# Side-chain swaps in a minibinder against a bacterial VOC family protein

The starting design was an 89-residue minibinder that lay against a bacterial VOC family protein with its first helix and fourth strand. Nothing was measured in a laboratory: structures and outcomes alike were computed.

Target sequence: ATDSGTFHDFTFTPGVSMIVSCRDQEEIDRYWAGLSAVPEAERCGWCVDRWGVSWQVVPYNIAELMADAATRDKILHMGKIDLTKL

Starting binder sequence: DILLMRRIRRVVRQIIRYVRFVLRDRPGIVVAPRKVRVRDLRHVDLPGGLVRVTFTLRLNLNDDDDDDDDEANYLPIEVIAIIRRPPNQ

The two are predicted to dock like this:
Amino acid sequence: ATDSGTFHDFTFTPGVSMIVSCRDQEEIDRYWAGLSAVPEAERCGWCVDRWGVSWQVVPYNIAELMADAATRDKILHMGKIDLTKL
Amino acid sequence: DILLMRRIRRVVRQIIRYVRFVLRDRPGIVVAPRKVRVRDLRHVDLPGGLVRVTFTLRLNLNDDDDDDDDEANYLPIEVIAIIRRPPNQ
């Protein structure tokens, strides 16, 4: 047996990725704060939690935002997405 | 394929437990055992004996009351999992 609270099955699978689609900045801030545990992995709405699982924390309309070149360039230089800076 | 579907179901359950664990005690998030729903579960074979599994989790954002769990206040989480196809035995 391993220690309790460990999710060994995720470390054995080839990968899992999860995408939280947020309604506004308040949700982005809240879920990012609870999920992101590796500062070096923060980029473009991506973060890594304490157990090594990758997440995207993005606004619901991220595809539309990324279609605009100027907006995309701003997002590409962010860690957590900040809608007030678009 | 009975063996594949059993593995997929196990992976989905494990992901649900993981999401609840990671998101527990977050302000404004209350997830009861019966208030997480799976939608749009699909799978596609990939090269190399791999399978791409996709689904959406709908997490209830309300309190842990016995109130009806409306679809109007939930958090959608899209999940993409790559798993290994079980041997065909």

Below, target residues are marked as such, and all others are the binder's. The binder's strand paired, backbone to backbone, with the target's Gly15, Ser17 and Ile19, while its helix rested on a hydrophobic patch including target Met18 and Trp51. Each mutant was built on and compared with the current lead, initially the starting design.

## 1. Position 21

The first mutant had valine in place of Phe21, a helix residue resting on target Trp51. My read on this swap was a probable loss in predicted affinity. Valine still reached the tryptophan, but presumably offered it less surface than the aromatic ring had.

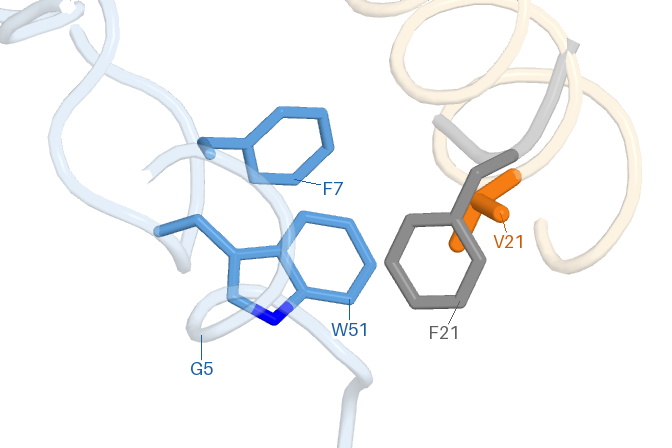
Valine in place of Phe21 near target Phe7 and Trp51, with the old side chain gray, the new one orange and target residues blue. Here and below, any dashes link polar atoms that lie close in one sampled model; the discussion ignores those that don't recur across predictions.

## 2. Positions 27, 29 and 44

Valine went in place of Pro27, which grazed target Arg30 from the helix; arginine in place of Ile29, a loop residue against target Tyr31; and glutamine in place of Val44, which had no stable target contact. The modelled interaction gained strength, and this mutant became the current lead.

Val27 brushed target Tyr31, while Arg29 and Gln44 made no lasting contact. Nearby, Arg26 gained a backbone hydrogen bond to target Arg30 and packed against target Ala33. Removing proline may have let the helix end settle, but no single swap could be credited.

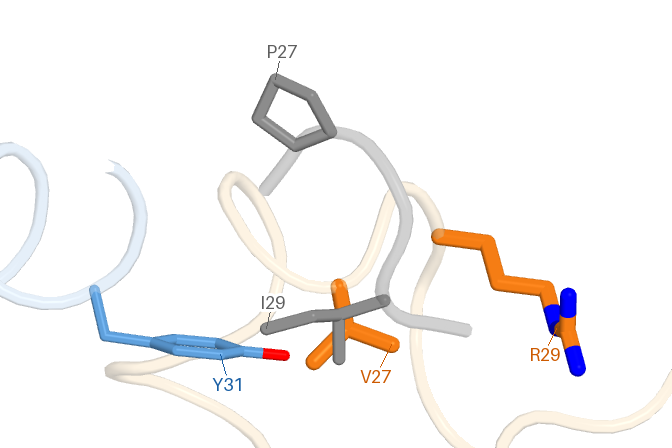
Valine in place of Pro27 and arginine in place of Ile29 near target Tyr31, with the old binder overlaid on the new pose.

## 3. Position 18

Lysine went in place of Tyr18, a helix residue that packed against target Met18, Trp51 and Val53 and hydrogen-bonded to target Asp49. With this swap, predicted binding weakened sharply. Lysine met only target Phe10, and Arg26 lost contacts too. A flexible, charged chain apparently could not replace a ring that both covered nonpolar surface and presented a hydroxyl group.

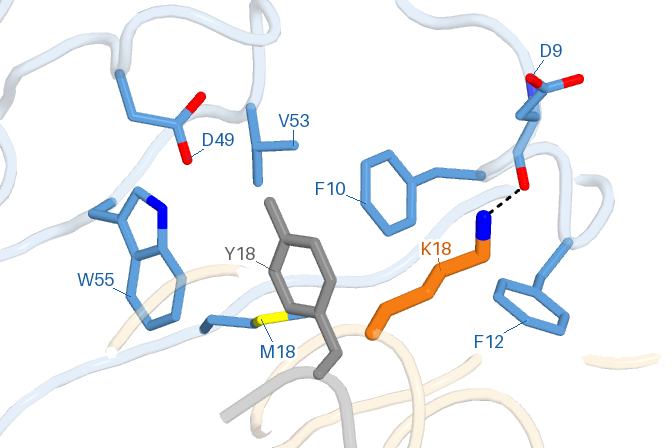
Lysine in place of Tyr18, with target residues including Phe10, Met18, Asp49 and Val53.

## 4. Position 27

This mutant had leucine in place of Val27, which lightly touched target Tyr31. Relative to the current lead, the swap left the predicted association essentially unaltered. Leucine packed more fully against the tyrosine, while Ala72 lost a backbone hydrogen bond to target Arg23. Either aliphatic residue seemed acceptable, and valine stayed.

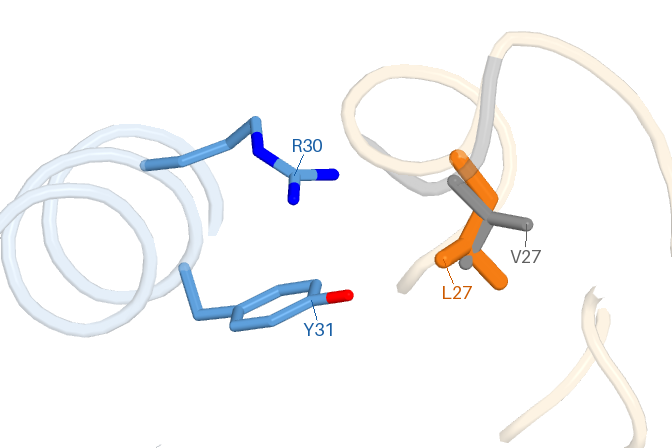
Leucine in place of Val27 beside target Arg30 and Tyr31.

## 5. Positions 77, 80 and 81

Asparagine went in place of Ile77, valine in place of Ile80 and threonine in place of Ala81, all on the pairing strand. Ile77 had packed against target Met18 and Trp55, Ile80 had shared a backbone hydrogen bond with target Ser17, and Ala81 had skimmed target Gly15 and Val16.

My read was a large loss in predicted affinity. The complex could no longer be modelled reliably, so new contacts could not be assigned. Polar asparagine on a hydrophobic patch was a plausible cause, though it was not tested alone.

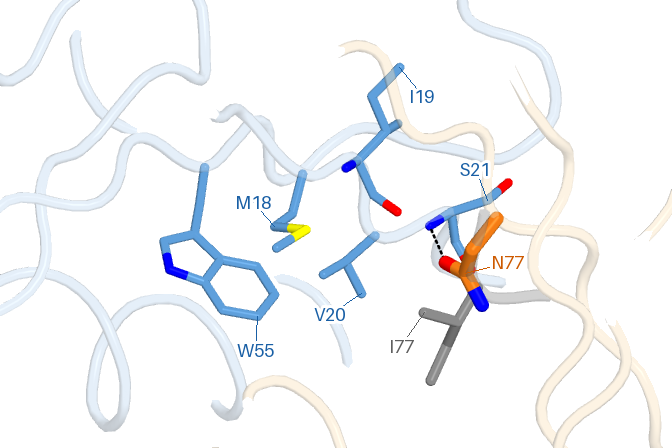
Asparagine in place of Ile77, with target residues including Met18, Val20 and Trp55.

## 6. Position 21

Leucine went in place of Phe21, the ring against target Trp51. The modelled interaction lost much of its strength. Leucine hardly reached the tryptophan, and Arg26 exchanged its bond and packing with target Arg30 for an approach of like charges. Together with the valine result, this suggested that hydrophobicity alone was insufficient here.

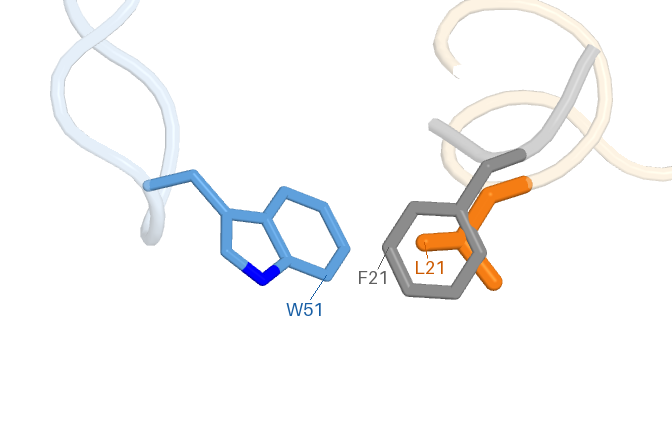
Leucine in place of Phe21 beside target Trp51.

## 7. Position 76

Histidine went in place of Pro76, whose backbone hydrogen-bonded to that of target Ser21. With histidine, predicted binding held steady, and the swap was not kept. The bond persisted, probably because it used a carbonyl oxygen that both residues provide.

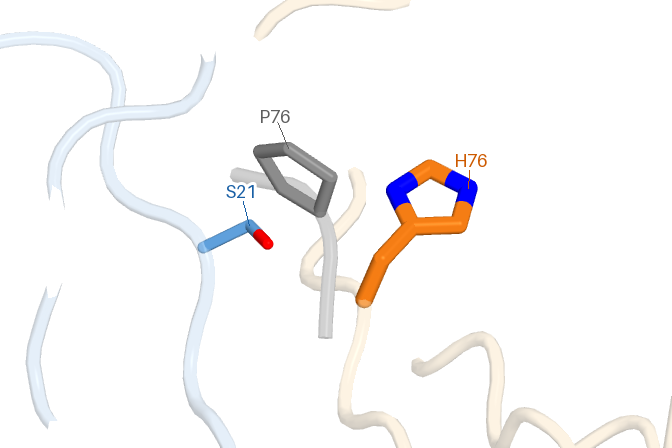
Histidine in place of Pro76 beside target Ser21.

## 8. Positions 19, 22 and 50

This mutant had glycine in place of Val19, histidine in place of Val22 and threonine in place of Leu50. The two helix valines had packed against target Met18 and Trp51, respectively, whereas Leu50, on the third strand, made no consistent target contact.

Relative to the current lead, the swaps greatly weakened the predicted association. The binder shifted, and Gly19 lost its contact, although His22 still met the tryptophan. Glycine both removes packing surface and tends to destabilize helices, but its share of the loss was unknown.

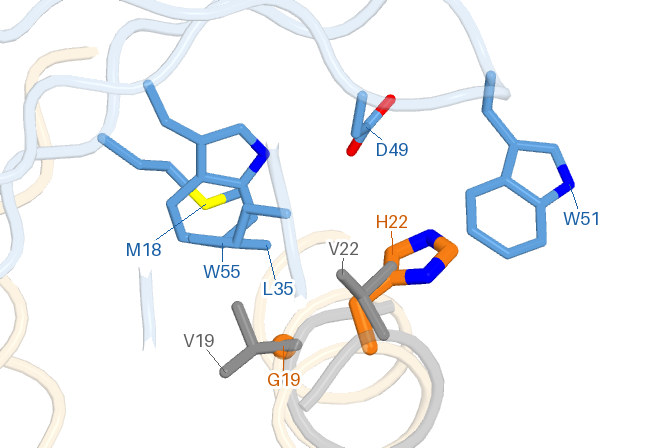
Glycine in place of Val19 and histidine in place of Val22, with target residues including Met18, Trp51 and Trp55.

## 9. Position 61

Alanine went in place of Leu61, a loop residue that only brushed target Tyr31. My read was a probable drop in predicted affinity. Alanine made no stable contact, and Leu23 and Arg26 lost packing against target Leu35 and Tyr31, respectively. Leucine may have mattered mainly by supporting its neighbours.

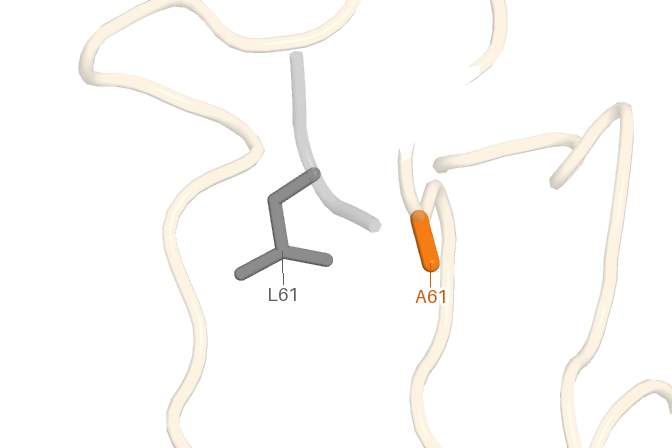
Alanine in place of Leu61, with the old binder overlaid on the new pose and no target residue near enough to draw.

## 10. Position 78

Aspartate went in place of Glu78, which paired through its backbone with target Ile19. The modelled interaction kept its strength, and the current lead stood. Both the bond and the negative charge remained, so side-chain length appeared to matter little.

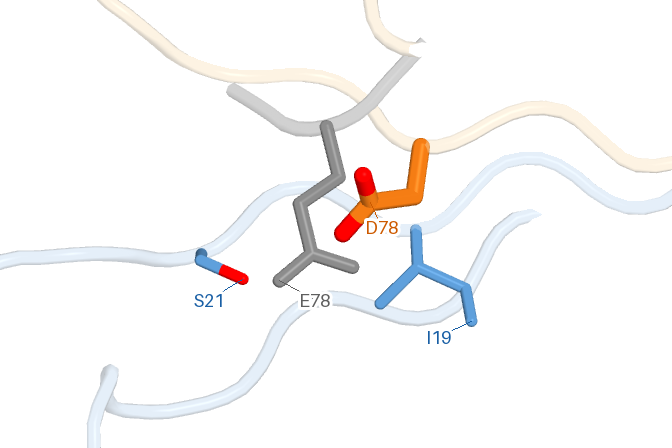
Aspartate in place of Glu78 near target Ile19 and Ser21.

## 11. Position 81

This mutant had glycine in place of Ala81, which lay lightly against target Gly15 and Val16. With glycine, predicted binding stayed about the same. Those light contacts survived, and Leu50 and Ile82 gained packing against target Pro14. The methyl group seemed dispensable, but the swap was not adopted.

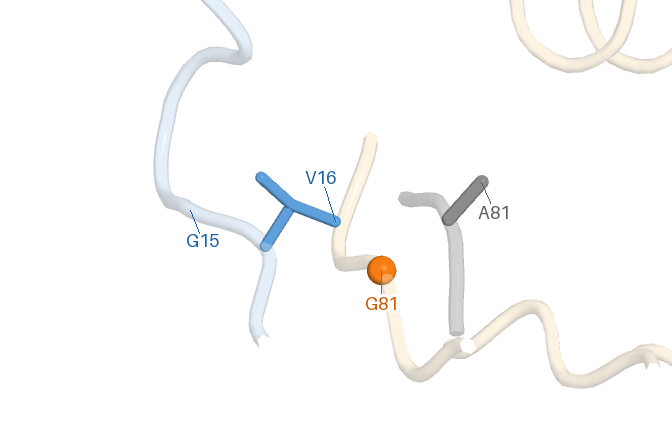
Glycine in place of Ala81 beside target Gly15 and Val16.

## 12. Position 26

Tryptophan went in place of Arg26, a helix residue that packed against target Arg30, Tyr31, Ala33 and Gly34 and made a backbone hydrogen bond to the first of these. Relative to the current lead, the swap weakened the predicted association. Tryptophan retained only the tyrosine and glycine contacts, and Leu23 left target Leu35. The rigid ring probably followed this surface less well than a flexible chain.

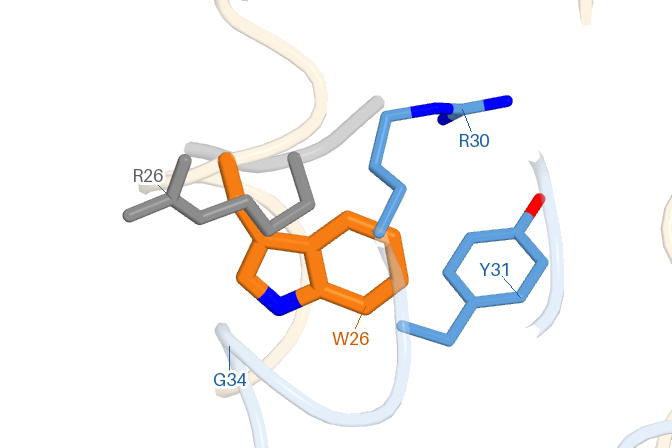
Tryptophan in place of Arg26 near target Arg30, Tyr31 and Gly34, with the old binder overlaid on the new pose.

## 13. Position 18

Glutamate went in place of Tyr18, which bridged the hydrophobic patch and target Asp49. My read was a steep fall in predicted affinity. Glutamate still touched target Trp51 but brought its negative charge close to the aspartate, and Phe21 lost its packing. Since lysine had also fared badly, repulsion probably only compounded the loss of the tyrosine.

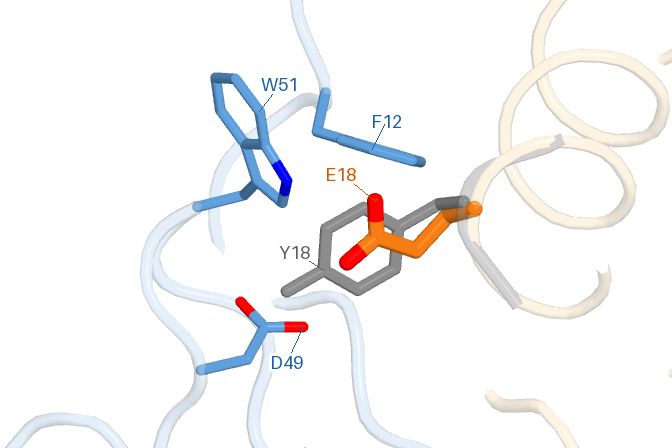
Glutamate in place of Tyr18 near target Phe12, Asp49 and Trp51, with the old binder overlaid on the new pose.

## 14. Position 78

Lysine went in place of Glu78, the backbone partner of target Ile19. The modelled interaction grew stronger, and this mutant became the current lead. The backbone bond remained and no salt bridge appeared, so the contacts did not explain the gain. A positive charge may have better suited the target, which is acidic overall.

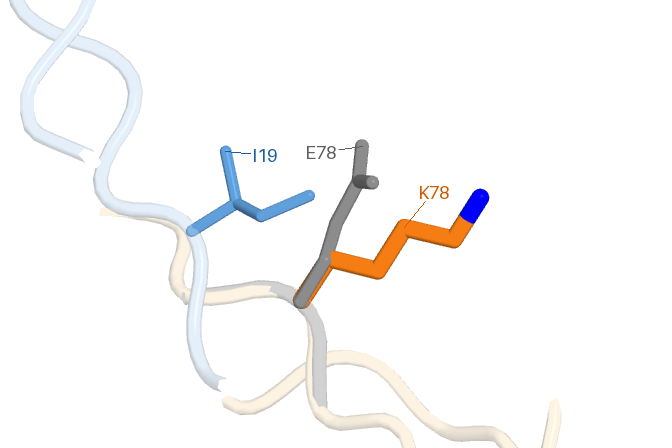
Lysine in place of Glu78 beside target Ile19, with the old binder overlaid on the new pose.

## 15. Position 21

Leucine was tried in place of Phe21 again, now alongside Lys78, removing the ring that lay on target Trp51. With this swap, predicted binding weakened greatly. Leucine left the tryptophan for target Phe7, reinforcing the inference that an aromatic ring held this contact best.

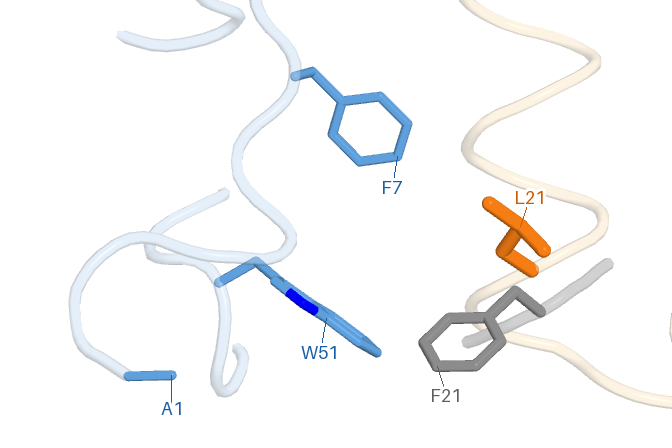
Leucine in place of Phe21 near target Phe7 and Trp51.

## 16. Position 23

Glycine went in place of Leu23, a helix residue against target Leu35. Relative to the current lead, the swap weakened the predicted association. Glycine made no lasting contact, and Arg26 and Val79 also lost packing. A missing hydrophobic side chain and a looser helix could both have contributed.

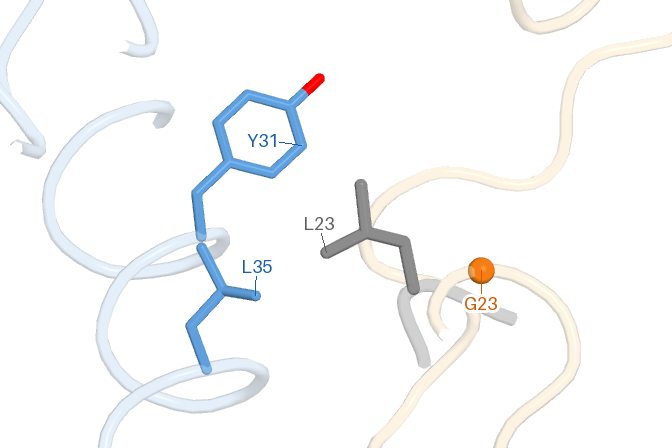
Glycine in place of Leu23 near target Tyr31 and Leu35.

## 17. Positions 75, 78 and 79

This mutant had threonine in place of Leu75, arginine in place of Lys78 and isoleucine in place of Val79. Leu75 had packed against target Val20 and Tyr31, Lys78 had paired with target Ile19, and Val79 had touched target Met18.

My read was a probable loss in predicted affinity. Thr75 hydrogen-bonded to target Glu27 and Tyr31 but no longer covered target Val20, while the other two positions kept their partners. The new polar bonds may not have repaid the lost hydrophobic packing, although that swap was not isolated.

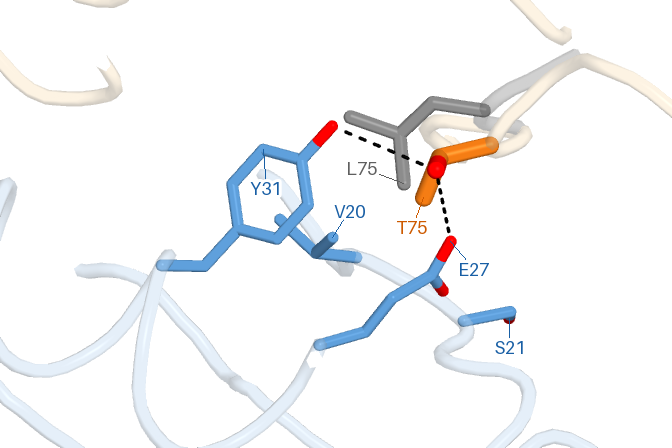
Threonine in place of Leu75 near target Val20, Ser21, Glu27 and Tyr31.

## 18. Position 78

Arginine alone went in place of Lys78, opposite target Ile19. The modelled interaction kept its strength, and lysine stayed. The backbone bond persisted, and the two basic residues seemed interchangeable, which pointed to position 75 or 79 as the source of the previous loss.

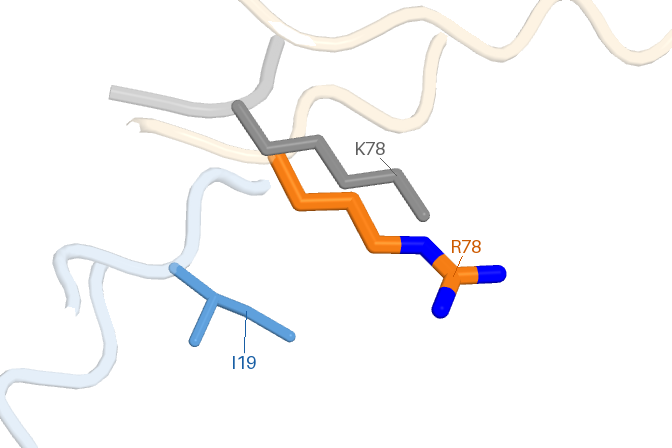
Arginine in place of Lys78 beside target Ile19.

## 19. Position 80

Asparagine went in place of Ile80, whose backbone paired with target Ser17. With asparagine, predicted binding improved, and the mutant became the current lead. The bond was unchanged, but Leu23 moved from target Leu35 to target Tyr31, and Arg26 moved onto target Trp51, close to the like charge of target Arg50. These distant changes did not clearly explain the gain; a polar residue may simply have suited a position with no hydrophobic partner.

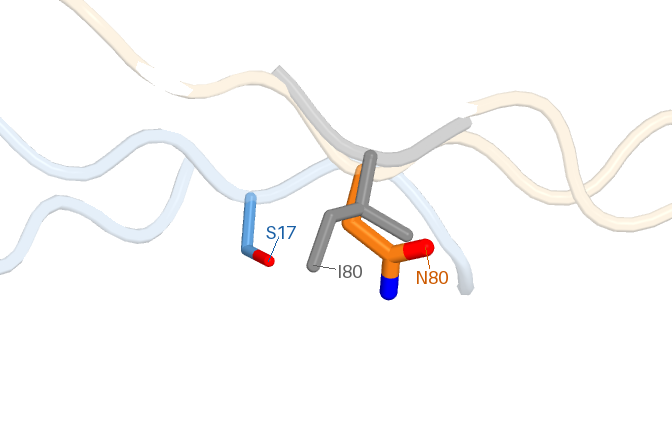
Asparagine in place of Ile80 beside target Ser17.

## What the target wanted from a binder

The best design carried Val27, Arg29, Gln44, Lys78 and Asn80. Its interface was modelled with confidence, and it was predicted to bind far better than the starting design.

Final binder sequence: DILLMRRIRRVVRQIIRYVRFVLRDRVGRVVAPRKVRVRDLRHQDLPGGLVRVTFTLRLNLNDDDDDDDDEANYLPIKVNAIIRRPPNQ

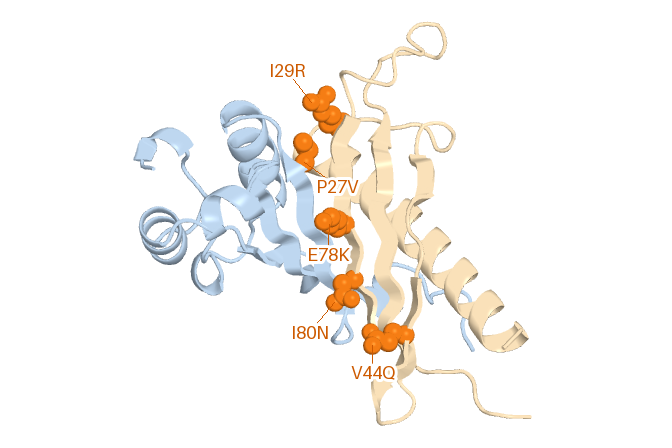
The final complex, with the target pale blue, the binder pale orange and side chains that differ from the start as orange spheres.

On the helix, the predictions favored tyrosine at position 18, covering target Met18, Trp51 and Val53 while bonding to target Asp49, and phenylalanine at 21 against target Trp51. They also preferred leucine at 23 and flexible arginine at 26, as well as leucine at loop position 61.

On the strand, they favored backbone pairing along the target's Gly15 to Ser21, with a basic residue at 78 and asparagine at 80, while positions 76 and 81 tolerated the swaps tried. Hydrophobic residues at 75 and 77, and at 19 and 22 on the helix, also appeared preferable, though that evidence came only from combined swaps. The changes to avoid, by these predictions, were a charge at 18, an aliphatic residue at 21, tryptophan at 26 and glycine on the helix's binding face.